Antibody variants against an NfeD-like domain protein

The target was an NfeD-like C-terminal domain-containing protein from Actinomycetes.

Target sequence: MVGRVGELIHPTRGQDGPGEVRVKVRGGTEIFLAWSEQPLRPGTSVLIVGSRGARAVDVVPWSDLPDPR

Starting antibody Fv, numbered sequentially along each chain: VH: EVQLLESGGGLVQPGGSLRLSCAASGFTMGDPGSSWVRQAPGKGLEWVSSILAEADDIYYADSVKGRFTISRDNSKNTLYLQMNSLRAEDTAVYYCARPDDEDDDDYFGLVVWGQGTTVTVSS VL: QAVLTQPASLSASPGASASLTCTLRSGGSVRRSLIYWYQQKPGSPPQYLLRYYTDSNKQQGSGVPSRFSGSKDASANAGILLISGLQSEDEADYYCMIPHNKSAVFGGGTKLTVL

All structures and effects on binding described here were predicted computationally, and none was measured in a laboratory.

The first variant, heavy E54D, had higher predicted affinity than the start. In CDR-H2, the glutamate had only grazed target R26 and G27, whereas the aspartate lay against target K24 and formed a salt bridge with it. The charge was unchanged, so the shorter side chain probably placed it better in this setting. This variant became the running best.

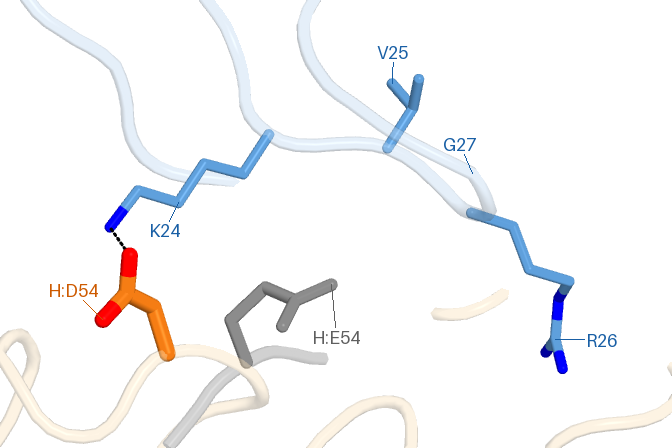
Heavy E54D near target K24, V25, R26 and G27, with the old side chain in gray, the new one in orange and target residues in blue. Here and below, any dashes link polar atoms that lie close in one sampled model; some don't hold up in repeat predictions, and the text doesn't count them.

Heavy A53E lowered predicted affinity and was set aside. The CDR-H2 alanine had made no lasting contact, while the glutamate formed salt bridges with target R4 and R26 and a hydrogen bond to the R26 backbone. Elsewhere, heavy D57 lost its salt bridge to target K24, and packing was lost between heavy D105 and target R4 and between light P99 and target L47. Those losses may have outweighed the new charge pairs.

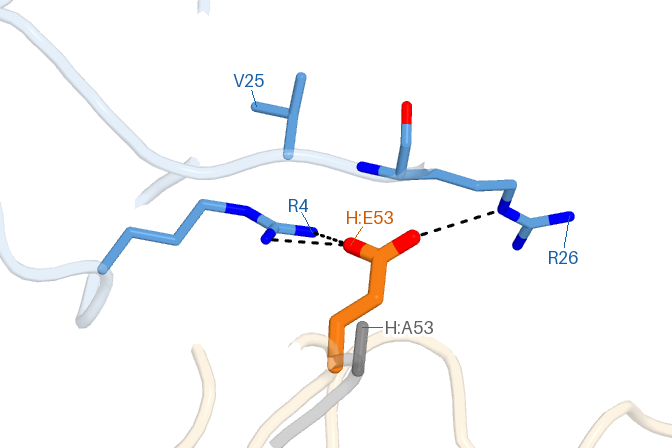
Heavy A53E beside target R4, V25 and R26, with the old binder laid onto the new pose.

Pairing heavy A53E with light N57S raised predicted affinity. This time the glutamate only skimmed target R4, K24, V25 and R26. In CDR-L2, the serine kept the asparagine's hydrogen bond to the target V49 backbone, while heavy F108 gained contact with target V5 and light S103 a backbone hydrogen bond with target W62. Comparison with the previous variant showed that light N57S helped when heavy E53 was present, though its own contact did not explain why. Both mutations were carried forward.

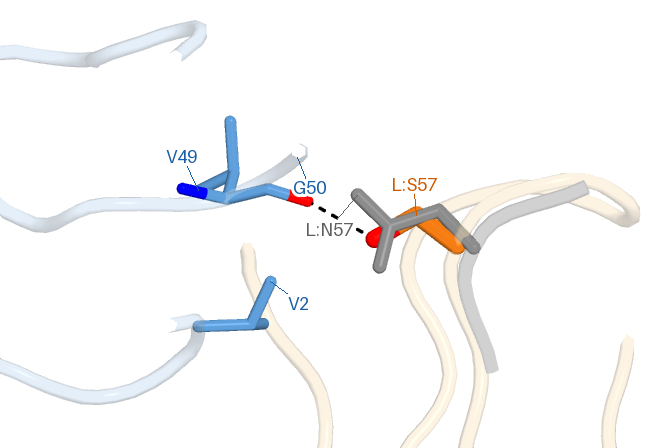
Light N57S with target V2, V49 and G50.

Predicted affinity fell with heavy Y59R and light S29A, so neither was kept. The CDR-H2 arginine rested on target W62 as the tyrosine had, and light position 29 in CDR-L1 made no stable contact either way. Target K24 traded its salt bridges with heavy D54 and D57 for a pairing with heavy D56. That exchange may have been costly, but it could not be assigned to either mutation.

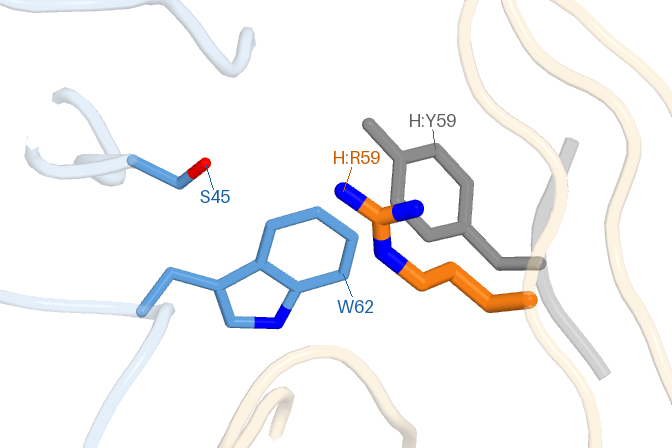
Heavy Y59R next to target S45 and W62.

Heavy D54E with heavy D57Q left predicted affinity about the same, and the running best stood. Both CDR-H2 positions gave up their salt bridges to target K24, although E54 still lay against that lysine and Q57 brushed it and target V5. The contacts did not explain why this cost so little, a caution against treating any modelled salt bridge as essential.

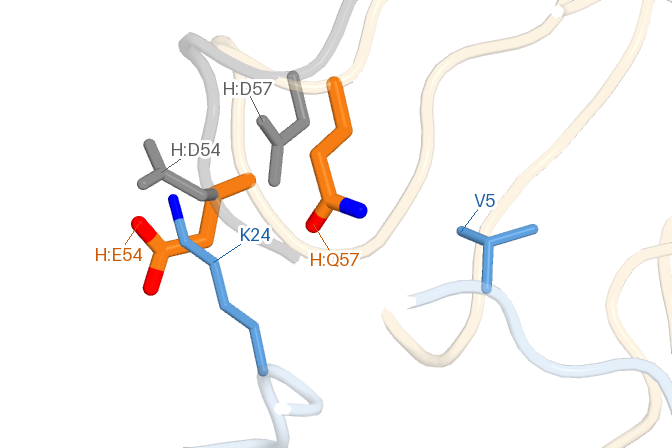
Heavy D54E and D57Q around target V5 and K24.

Heavy D106W gave much lower predicted affinity and was dropped. The CDR-H3 aspartate had sat against target G3, whereas the tryptophan made a main-chain hydrogen bond with target V2. Neighboring heavy D105 lost its salt bridge and backbone hydrogen bond to target R4, and heavy F108 lost touch with target V5. The bulky ring probably displaced the loop from its close fit.

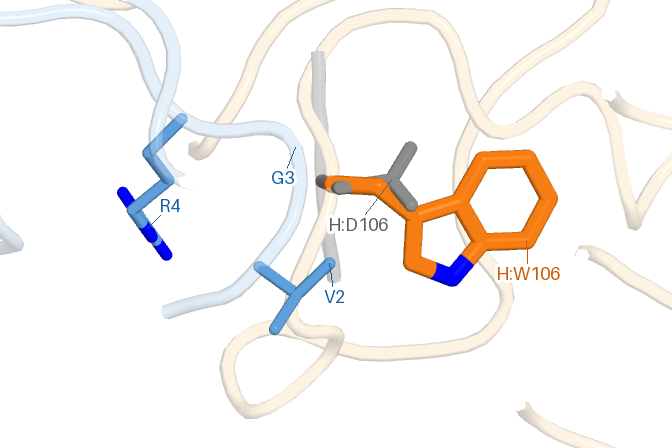
Heavy D106W alongside target V2, G3 and R4.

With light R51M, predicted affinity was essentially unchanged, and the arginine was retained. This framework residue had leaned on target V2, which the methionine scarcely reached. Light L34 gained contact with target V49 while light K102 stopped packing against target W62, so small changes may have cancelled out.

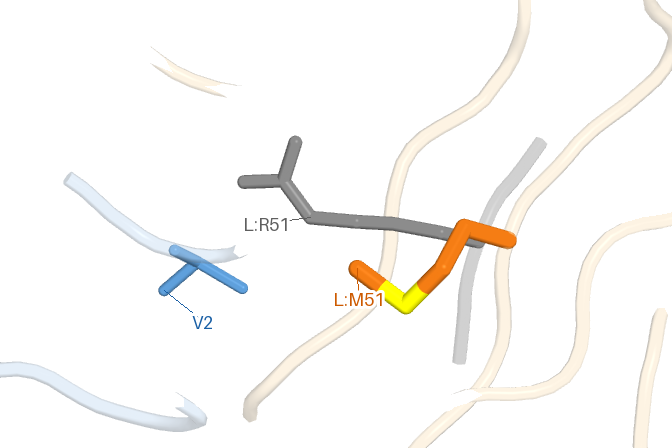
Light R51M beside target V2.

The combination of heavy D31W and heavy D106S lowered predicted affinity and was not adopted. In CDR-H1, the tryptophan spread across target R4, K24, V25 and R26 but gave up the aspartate's salt bridge to R26. The serine stayed against target G3, although heavy F108 again parted from target V5. Removing acids near a basic patch plausibly cost more than the broader contact returned, but the two effects were not separated.

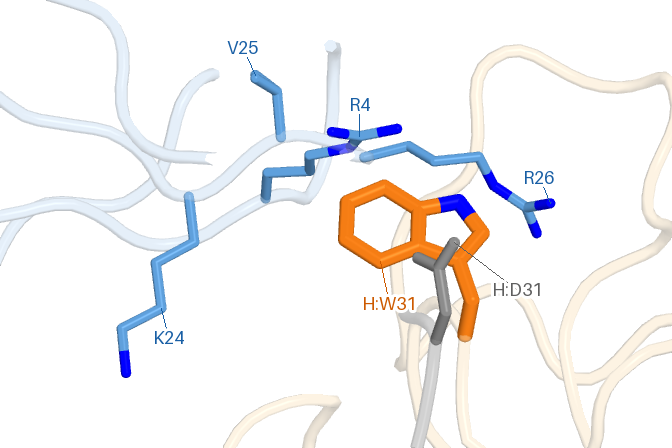
Heavy D31W with target R4, K24, V25 and R26.

Heavy Y107Q made little difference to predicted affinity, so the tyrosine stayed. The glutamine preserved this CDR-H3 position's main-chain hydrogen bond with target G3 and its packing against target R4, and it replaced packing against target V5 with a hydrogen bond to that residue's backbone. Other contacts came and went. The aromatic ring appeared dispensable when a neutral, polar side chain took its place.

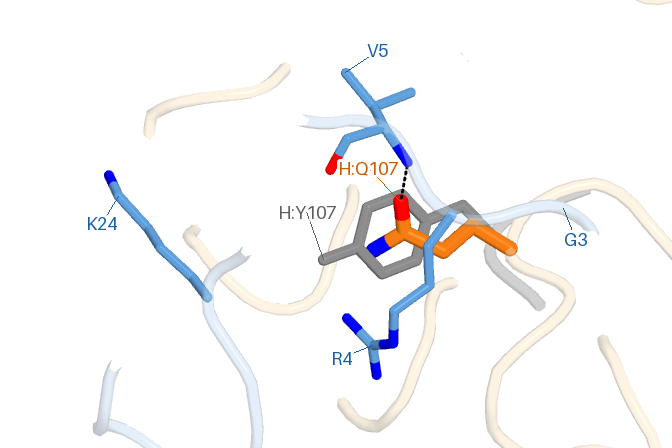
Heavy Y107Q among target G3, R4, V5 and K24.

Predicted affinity rose with heavy P32D and light G28N. In CDR-H1, the proline had faintly touched target R4 and the aspartate held no steady contact. Light position 28 in CDR-L1 remained at the fringe of target D67. Elsewhere, heavy E53 settled against target K24 and light R32 against target V60, while light K102 lost its packing with target W62. The benefit may have been indirect, through loop shape or added negative charge, and neither mutation could be credited alone. Both joined the running best.

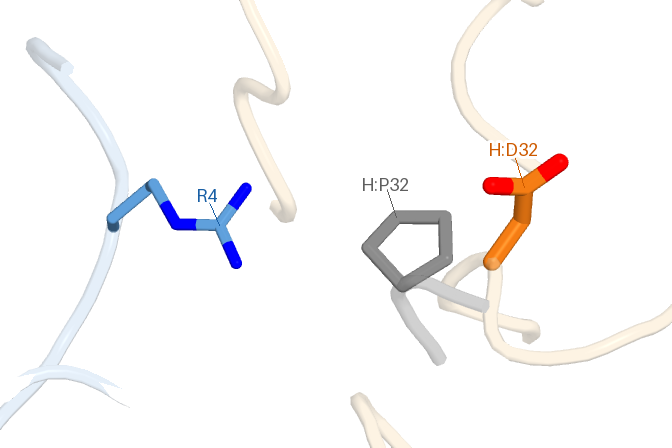
Heavy P32D near target R4.

Heavy F108L with light N101S sharply lowered predicted affinity, and both were discarded. The CDR-H3 phenylalanine had spanned target V5, L47 and W62, whereas the leucine reached only G3 and W62. In CDR-L3, the serine still touched target D64 but exchanged the asparagine's hydrogen bonds to the target W62 and D64 backbone for a bond to that of S63. Poorer hydrophobic coverage, altered backbone pairing or both could have been responsible.

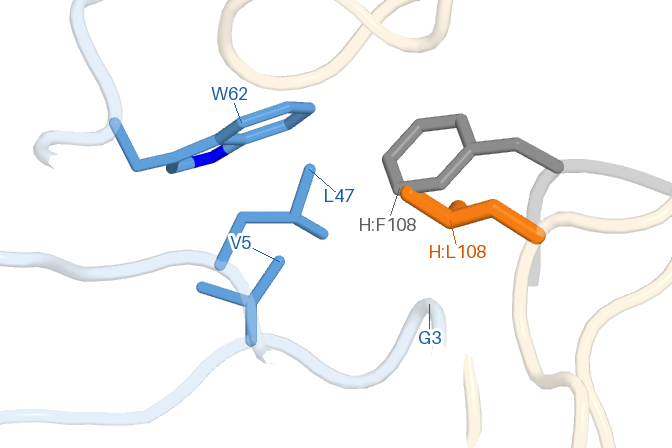
Heavy F108L with target G3, V5, L47 and W62.

For light Y53L, predicted affinity was far lower, leaving the running best in place. The CDR-L2 tyrosine had covered target V49 and V60, but the leucine met only V49. Light L34 also lost target V2 and picked up V49, and heavy D57 lost its salt bridge to target K24. Hydrophobic character alone seemed insufficient here, probably because the ring's reach mattered.

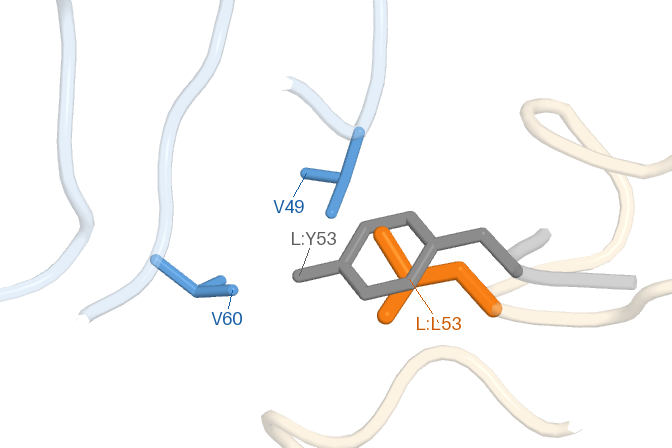
Light Y53L beside target V49 and V60.

Light R32N left predicted affinity roughly level and was not carried forward. The CDR-L1 arginine had formed salt bridges with target E37 and D67 and rested against V60, while the asparagine made only glancing contact with E37 and V60. Surface salt bridges often yield little net energy because their charges are already well hydrated, which may explain this tolerance.

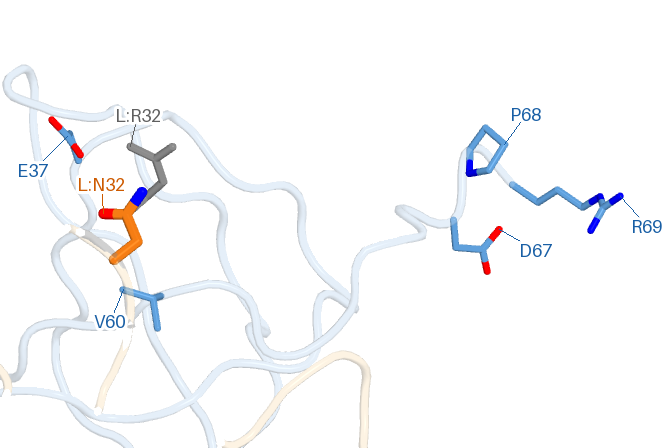
Light R32N with target E37, V60, D67, P68 and R69.

Predicted affinity also held steady with heavy E53Q, and the glutamate was kept. The glutamine lost the salt bridge to target R4, stayed against K24 and hydrogen-bonded to the backbone of V25 instead of R26. A negative charge at this CDR-H2 position therefore seemed unnecessary.

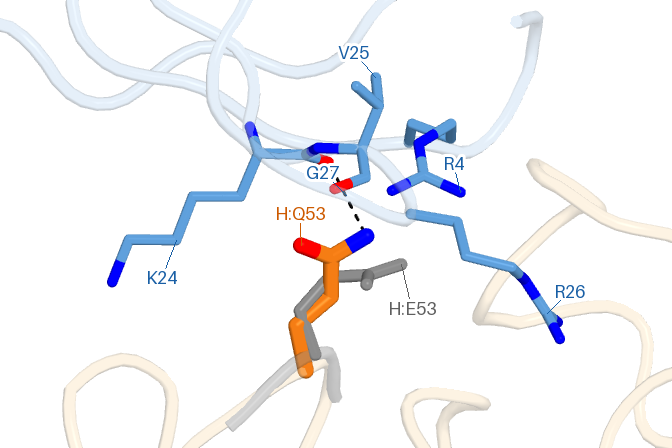
Heavy E53Q among target R4, K24, V25, R26 and G27.

Heavy Y107R together with light S29D produced a large drop in predicted affinity, and neither was kept. The arginine preserved the main-chain bond with target G3, but lost the tyrosine's hydrogen bond to target R4 and put a positive charge beside it. Light position 29 lost its faint contact with target D67, and light R31 its salt bridge to target E37. Since glutamine had been tolerated at heavy 107, repulsion was a likelier cause than loss of the ring, although the new aspartate near acidic target residues may also have contributed.

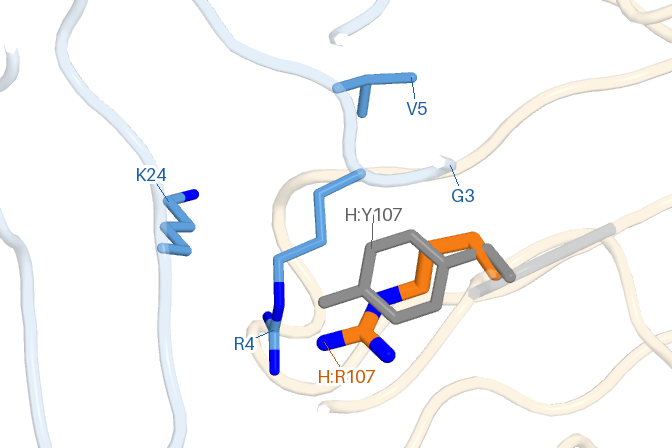
Heavy Y107R near target G3, R4, V5 and K24.

The best design overall carried heavy P32D, A53E and E54D with light G28N and N57S, and its predicted affinity was much higher than that of the start. Its interface was modelled with confidence.

Final sequence: VH: EVQLLESGGGLVQPGGSLRLSCAASGFTMGDDGSSWVRQAPGKGLEWVSSILEDADDIYYADSVKGRFTISRDNSKNTLYLQMNSLRAEDTAVYYCARPDDEDDDDYFGLVVWGQGTTVTVSS VL: QAVLTQPASLSASPGASASLTCTLRSGNSVRRSLIYWYQQKPGSPPQYLLRYYTDSSKQQGSGVPSRFSGSKDASANAGILLISGLQSEDEADYYCMIPHNKSAVFGGGTKLTVL

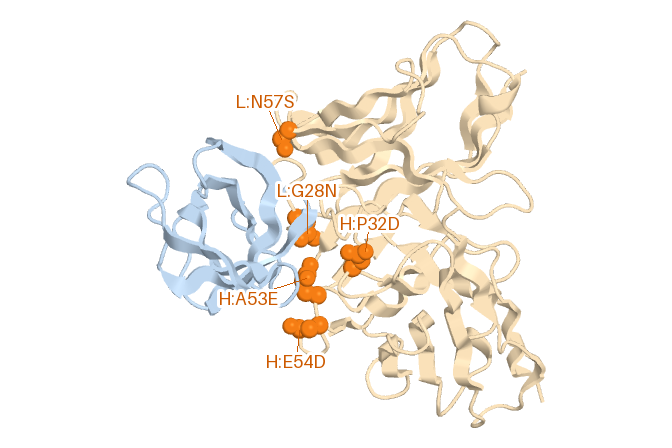
The whole final complex, with the target in pale blue, the binder in pale orange and side chains that differ from the start as orange spheres.

Taken together, the predictions favored aromatic side chains over the target's hydrophobic surface. The clearest case was light Y53 across target V49 and V60. Heavy F108 on target V5, L47 and W62 and light N101 along the target W62 and D64 backbone also appeared important, though they were tested only together. Around target R4, K24 and R26, the predictions favored a generally acidic heavy chain, including D31, D54, D57 and D105, with compact D106 and a neutral tyrosine or glutamine at 107. Light S57 was preferred to asparagine alongside heavy E53.

Individual charges at heavy 53, light 32 and light 51 were replaceable. The changes to avoid, according to the predictions, were leucine at light 53 and tryptophan at heavy 106 and, on the less certain evidence of paired mutations, a smaller side chain at heavy 108 or a positive charge beside target R4.